Side-chain changes in a nanobody designed against a Peptostreptococcus DUF1492 protein

The target is a DUF1492 domain-containing protein from Peptostreptococcus, and the sequence used may represent a single domain of it. The site is largely helical and rich in basic residues, with exposed aromatic and aliphatic side chains among them. The binder is a nanobody (VHH) of 118 residues. All structures and outcomes here come from prediction, so any effect on binding is a plausible estimate that has not been measured.

Target sequence: MDKKMVKANLQRVYLIKKNIKTLEEQLMEIDTKIKGGAITYSEKVQTSGLGSTESLMCKAVDLQYKINSIISEKLKLIDEIVGNIYKINDNTLEIILKMRYIDCYNWEKIAEKTGYTIRQVHRLHNRALEKYSHIIEF

Starting nanobody sequence: QVQLVESGGGLVQAGGSLRLSCAASGSIFSIGIMGWYRQAPGKERELVAAILLATGEAYYADSVKGRFTISRDNAKNTVYLQMNSLKPEDTAVYYCAADDFETYEDYWGQGTQVTVSS

In silico complex, binder last:
Amino acid sequence: MDKKMVKANLQRVYLIKKNIKTLEEQLMEIDTKIKGGAITYSEKVQTSGLGSTESLMCKAVDLQYKINSIISEKLKLIDEIVGNIYKINDNTLEIILKMRYIDCYNWEKIAEKTGYTIRQVHRLHNRALEKYSHIIEF
Amino acid sequence: QVQLVESGGGLVQAGGSLRLSCAASGSIFSIGIMGWYRQAPGKERELVAAILLATGEAYYADSVKGRFTISRDNAKNTVYLQMNSLKPEDTAVYYCAADDFETYEDYWGQGTQVTVSS
Repeated sequence: MDKKMVKANLQRVYLIKKNIKTLEEQLMEIDTKIKGGAITYSEKVQTSGLGSTESLMCKAVDLQYKINSIISEKLKLIDEIVGNIYKINDNTLEIILKMRYIDCYNWEKIAEKTGYTIRQVHRLHNRALEKYSHIIEF
Repeated sequence: QVQLVESGGGLVQAGGSLRLSCAASGSIFSIGIMGWYRQAPGKERELVAAILLATGEAYYADSVKGRFTISRDNAKNTVYLQMNSLKPEDTAVYYCAADDFETYEDYWGQGTQVTVSS
């Protein structure tokens, strides 16, 4: 498998995490409206009293539930990628991939945390990508 | 430094179509993802669609699946958002974004207005 394609498989985590962040911000917006009373306070008082307020609260809670379900599905995708990293069965190579693609550390920080030189981190990264490619190729 | 220039926004009737373009220039060799966000008045900015430049794999927000298509032209360092079956709720400022996979920094365009009238 092309090395560029192998890296792109791991780089999906970055995109998934950005999507999760957006969904979490939507949850916070809904939660703020519920706790701030915007749903209950902005309703027309003349319409029906409690029935209308409870219906809007139910809709808000249902939306939160749907968003959380979507987040859970996306977390499962990340878990699958992490699981494939662990199939390498080489702690050093696994740590390099996790730091790079899961923790999103730049190369200097990986070298600092591992005690390797930057050149050796790149060498280990290349070996890790090779092993990972065999795991995701069927 | 990465510069992103959006084009293609405008006013369209509900059910119509628009195509947004975003051209990237500058230090773009390590840009790995490009995509589109939108922000309607009084709302948070939301991810609409994104594409991995290496593979062409695309992601879409649930609200636009089946109506919007993101695509890339790597030779021109440009991504496109084809927006079909537009609805009034698609009205927003659309921002192009790019993510650098060496530094994990992101870059943003200035935005282009899309207005969908009923």

Residues are numbered sequentially along each chain, without an antibody numbering scheme. In the starting model, the binder's CDR1 and CDR2 lie along the target's first helix, from K4 to L15, while CDR3 reaches target Q11, Y14, K18 and the stretch from R100 to W107. Every change is made in the binder. Each variant is built on and compared with the baseline, the best design up to that point.

1. L52D/E102I ranks far worse than the starting design and yields no reliable model of the complex. In the baseline, L52 of CDR2 rests against target R12, while E102 of CDR3 forms a salt bridge with target R100 and hydrogen bonds to R100 and W107. Aspartate gives up the nonpolar surface of leucine, and isoleucine cannot pair with arginine. Either loss could be responsible, and neither change is kept.

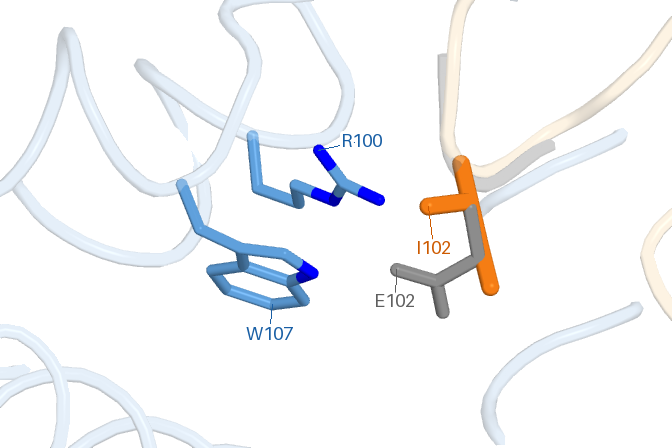
E102I near target R100 and W107, with the variant superposed on the earlier pose, the old side chain in gray, the new one in orange and target residues in blue. The close-ups each come from a single predicted structure, whose polar contacts are dashed; the discussion ignores those that don't recur across predictions.

2. E102M/Y104E also ranks far worse, with no dependable placement on the target. Methionine removes the charge that binder E102 offers to target R100. Binder Y104, also in CDR3, lies against target Y14, R100, C104 and Y105 and hydrogen bonds to the R100 backbone. Glutamate would supply a nearby acid but probably cannot replace that ring packing. The two effects cannot be separated.

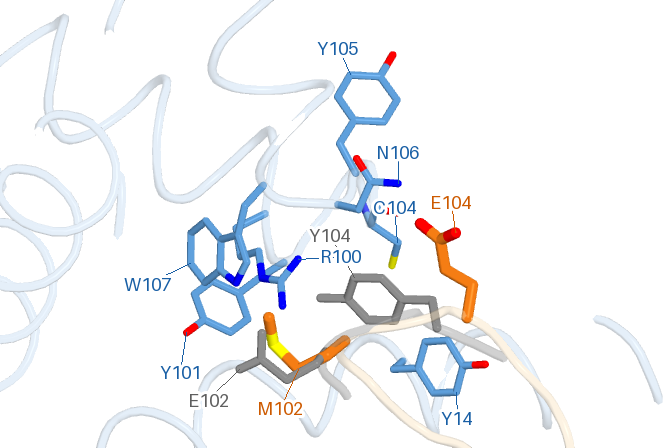
Y104E and E102M superposed on the earlier pose, with target Y14, R100, Y105 and W107 among the residues drawn.

3. With E57R/Y104F, the design ranks far worse and its pose becomes uncertain. Binder E57 of CDR2 lies against target R12, so arginine here would bring like charges together. Phenylalanine keeps the ring at binder position 104 but lacks the hydroxyl that presumably bonds to the target R100 backbone. Both explanations are reasonable, and neither is tested alone.

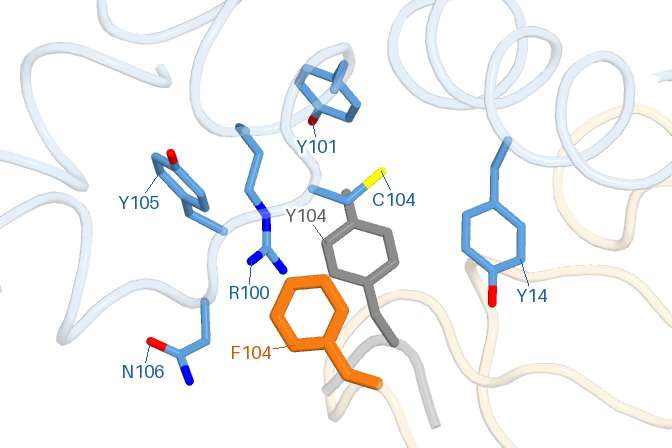
Y104F superposed on the earlier pose, near target Y14, R100, C104 and Y105.

4. Y104D on its own ranks far worse, and the model no longer settles on a binding mode. This single change shows that the starting design depends on its tyrosine. Aspartate is much shorter and cannot span target Y14, R100, C104 and Y105 as the ring does. In this background, its charge apparently does not compensate.

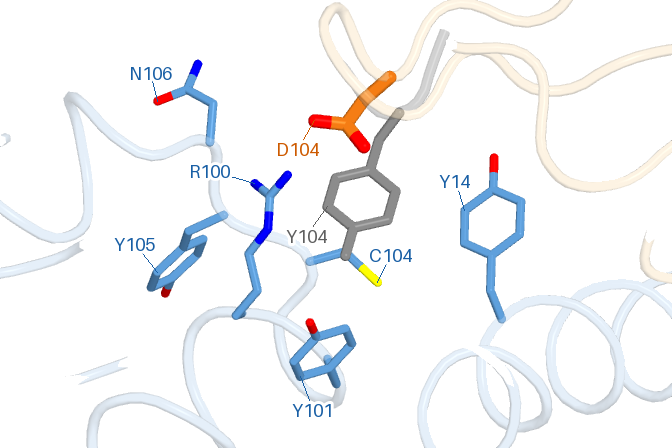
Y104D superposed on the earlier pose, near target Y14, R100, C104 and Y105.

5. The pair I33Y/Y104N ranks far worse, again without a trustworthy complex. Binder I33 of CDR1 makes a compact hydrophobic contact with target L15, which the larger tyrosine may crowd. Asparagine at binder position 104 can form hydrogen bonds but gives up the aromatic surface. The share due to each change is unknown.

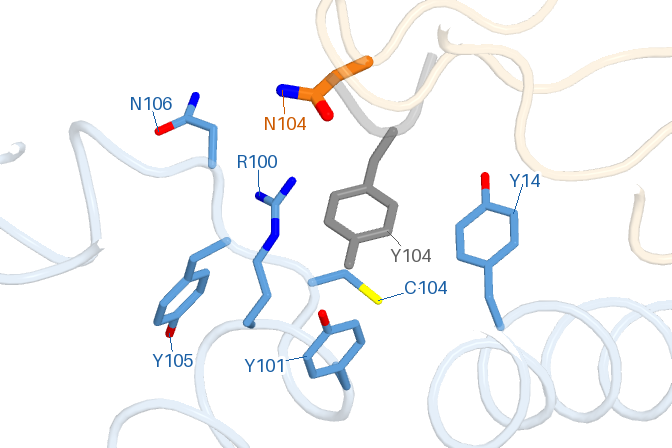
Y104N superposed on the earlier pose, beside target Y14, R100, C104 and Y105.

6. F101E ranks worse, although a pose is retained. The CDR3 phenylalanine packs against target Q11 and Y14, whereas glutamate hydrogen bonds to Q11 and loses that packing. The backbone bond to target R100 survives. Elsewhere, binder L52 and D62 gain contact with target A8 and I70, and binder E44 comes close to the like-charged target E25. The new hydrogen bond seems a poor exchange for the ring, and the starting design remains the baseline.

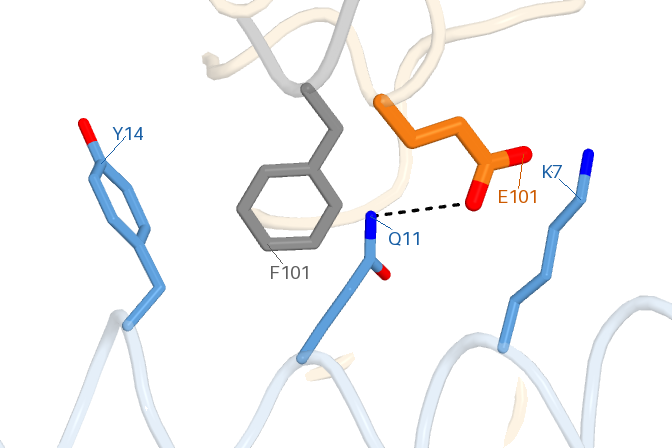
F101E with target K7, Q11 and Y14.

7. G32N/Y104D ranks far worse, and no credible pose emerges. Binder G32, in CDR1, has no consistent target contact to lose. Removing the tyrosine is enough to produce this outcome in variant 4, so the result says little about asparagine except that it does not rescue the design.

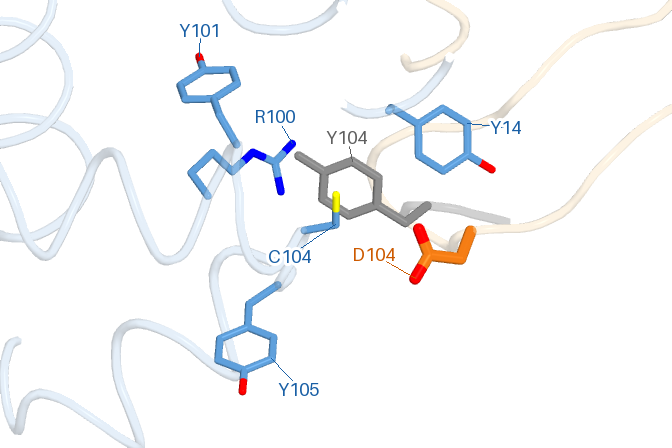
Y104D with target Y14, R100, C104 and Y105.

8. G32D/T55S ranks better and becomes the baseline. The new D32 rests against target Q11, adding a contact where glycine had none, and places an acid near the basic start of the helix. In CDR2, T55 lay against target M5, whereas the smaller serine only grazes A8.

The wider interface also shifts. Binder I33 gains contact with target Y14, and framework residues Y37 and E46 meet target K18 and T22. Binder L47 leaves target N19, D99 loses its salt bridge with K18, and Y104 no longer lies against Y14. The improvement belongs to the pair of changes and may reflect this reseating.

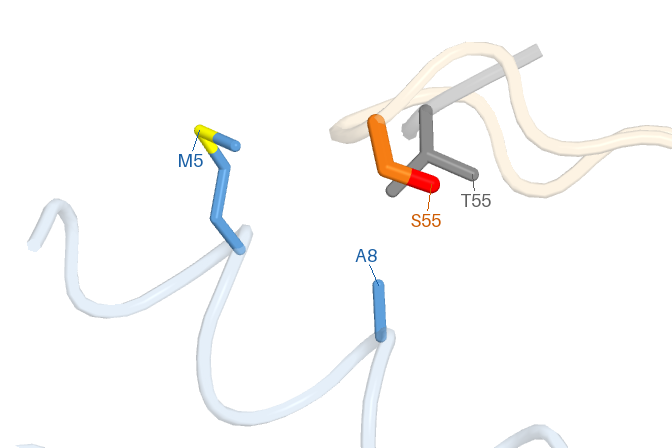
T55S with target M5 and A8.

9. Against the new baseline, L52F/D99A ranks far worse. Binder L52 sits against target A8 and L15, and phenylalanine extends these contacts to Q11 and R12. Alanine at CDR3 position 99 still touches target Y14 but has no polar group. Binder D106 gains a hydrogen bond to Y14 and a salt bridge with K18. However, binder I33, Y37 and Y59 lose their packing on target Y14, K18 and R12, respectively. The bulkier ring may disturb its neighbors, though the loss of aspartate could matter as well.

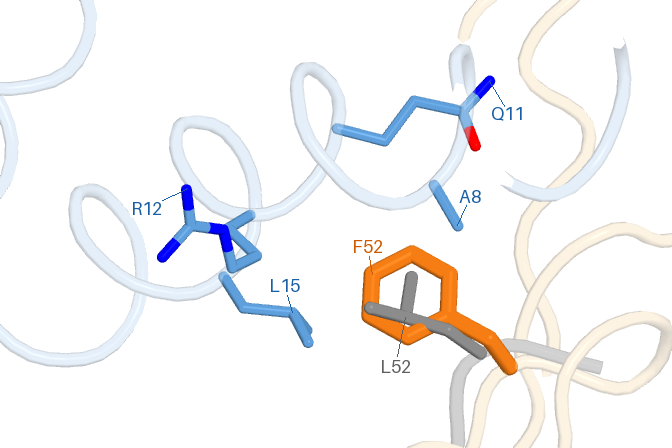
L52F among target A8, Q11, R12 and L15.

10. D99S ranks worse. Aspartate lies against target Y14, while the shorter serine hardly reaches it. Binder D106 again picks up a hydrogen bond to Y14, without restoring the ranking. Together with variant 9, this suggests that the size or charge of aspartate suits this position, and D99 stays.

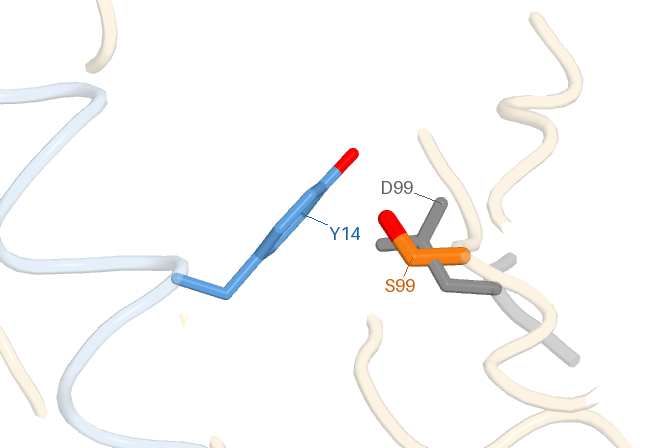
D99S beside target Y14.

11. Y59F ranks far better and is carried forward. Both the old and the new CDR2 ring pack against target R12 and L15, and binder D32 now gains a hydrogen bond to target Q11. Only a hydroxyl has been removed. It may have been costly to bury near the leucine, or its removal may let the binder sit more closely, but the contacts alone do not explain so large a gain.

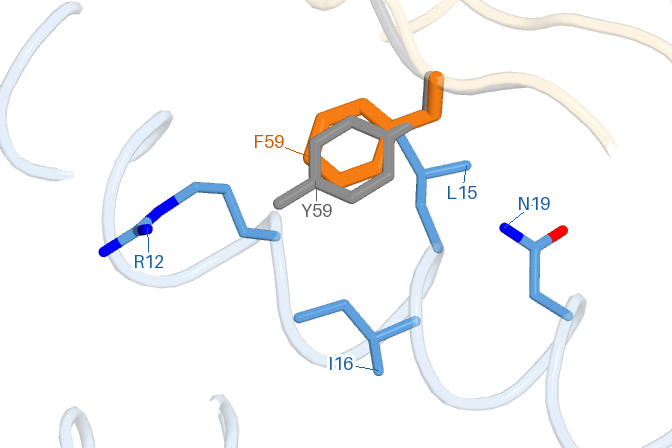
Y59F with target R12, L15, I16 and N19.

12. D32K ranks far worse, leaving the binder without a well-defined position on the target. Baseline D32 both touches target Q11 and hydrogen bonds to it. Lysine is longer, cannot accept a hydrogen bond and brings a positive charge toward target K4 and K7. Repulsion and loss of the Q11 interaction are the likely causes.

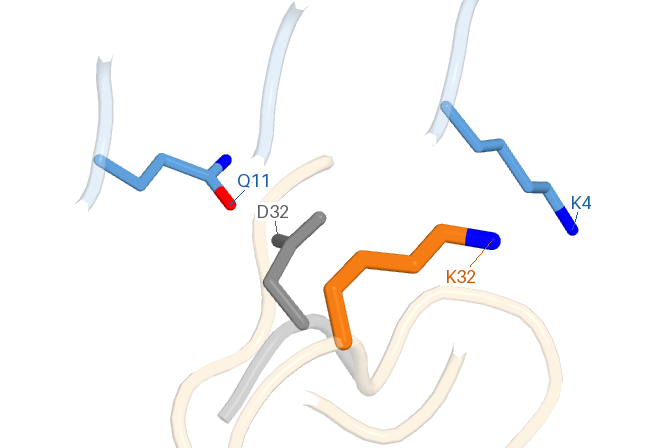
D32K superposed on the earlier pose, with target K4 and Q11.

13. F29S leaves the ranking essentially unchanged and is not adopted. Phenylalanine and serine at this CDR1 position both only brush target K4, so the ring appears to contribute little to the interface. Elsewhere, binder E44 stops packing against target E25 but lies near its like charge.

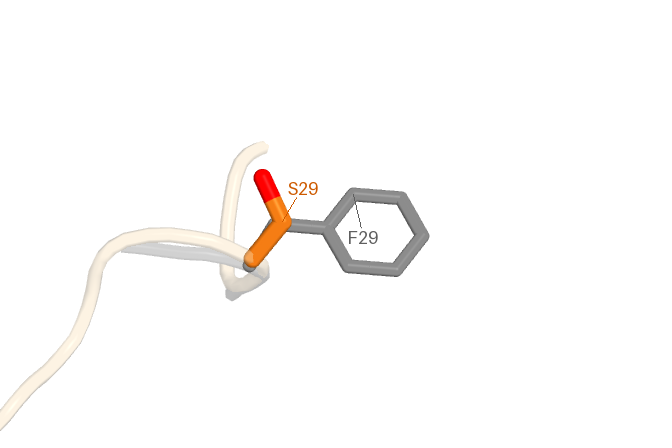
F29S, with no target residue close enough to be drawn.

14. A58T ranks about level with the baseline, which stays as it is. Neither alanine nor threonine at this CDR2 position makes a lasting contact with the target. A hydrogen bond between binder D99 and target Y14, present in the baseline, disappears with no evident cost.

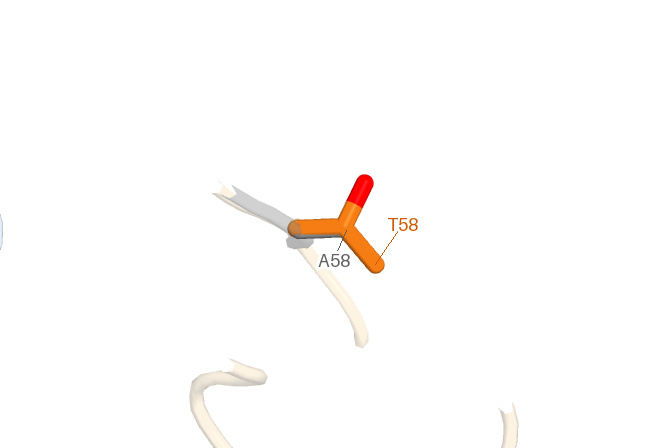
A58T, with no target residue within drawing range.

15. A58T/Y104D ranks better, and both changes are kept. T58 again makes no lasting contact. In this baseline, Y104 lies against target R100, Y105 and N106. Aspartate instead forms a salt bridge with R100, packs against N106 and W107, and hydrogen bonds to the W107 backbone. Binder F101 also gains a backbone hydrogen bond to W107.

Because A58T alone is neutral, Y104D probably supplies the gain, although the two may cooperate. The same change ranks far worse in variants 4 and 7. Since then the tyrosine has left target Y14, and the changes in CDR1 and CDR2 may hold the pose well enough for CDR3 to trade ring packing for polar contacts.

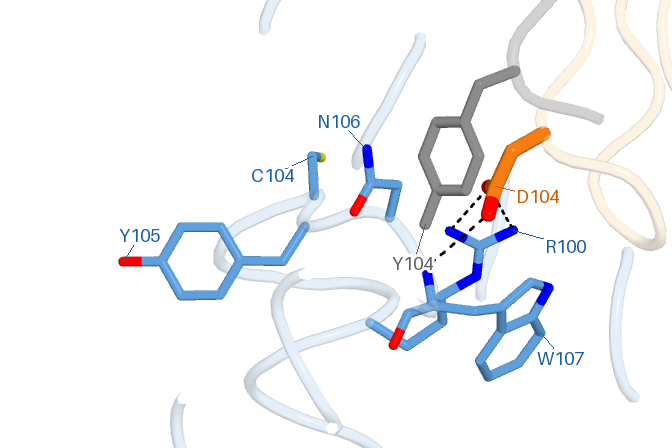
Y104D with target R100, C104, Y105, N106 and W107.

The best design overall is variant 15, which carries G32D/T55S/A58T/Y59F/Y104D. It ranks far better than the start, and its interface is predicted with confidence.

Final nanobody sequence: QVQLVESGGGLVQAGGSLRLSCAASGSIFSIDIMGWYRQAPGKERELVAAILLASGETFYADSVKGRFTISRDNAKNTVYLQMNSLKPEDTAVYYCAADDFETDEDYWGQGTQVTVSS

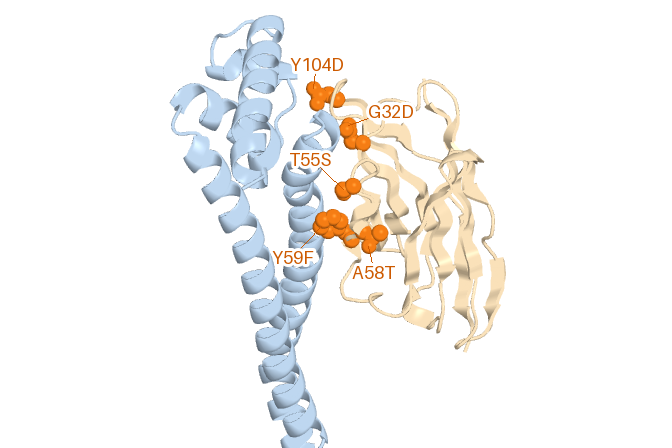
The final complex, with the target in pale blue, the binder in pale orange and the side chains that differ from the start as orange spheres.

The predictions favor a binder that covers target L15 and Y14 with nonpolar side chains and meets the surrounding basic residues with acids. Binder I33, A50, L52 and F59 gather around L15, with phenylalanine clearly preferred to tyrosine at position 59. F101 lays a ring against target Q11 and Y14. Among the acids, binder D32 pairs with target K7 and hydrogen bonds to Q11, D99 bonds to Y14, and D104 pairs with R100. The CDR3 backbone adds hydrogen bonds to target R100 and W107. Framework contacts with target K18, N19, T22 and K74 complete the modelled interface, though no variant tests them directly.

The models disfavor lysine at binder position 32, glutamate in place of F101 and a smaller, uncharged residue at 99. Arginine at 57, tyrosine at 33 and replacement of L52 or E102 also warrant caution, but appear only in combined changes. Positions 29 and 58 tolerate the substitutions tried. Position 104 depends on context: tyrosine is favored in the starting pose, and aspartate only alongside the other changes in the final design.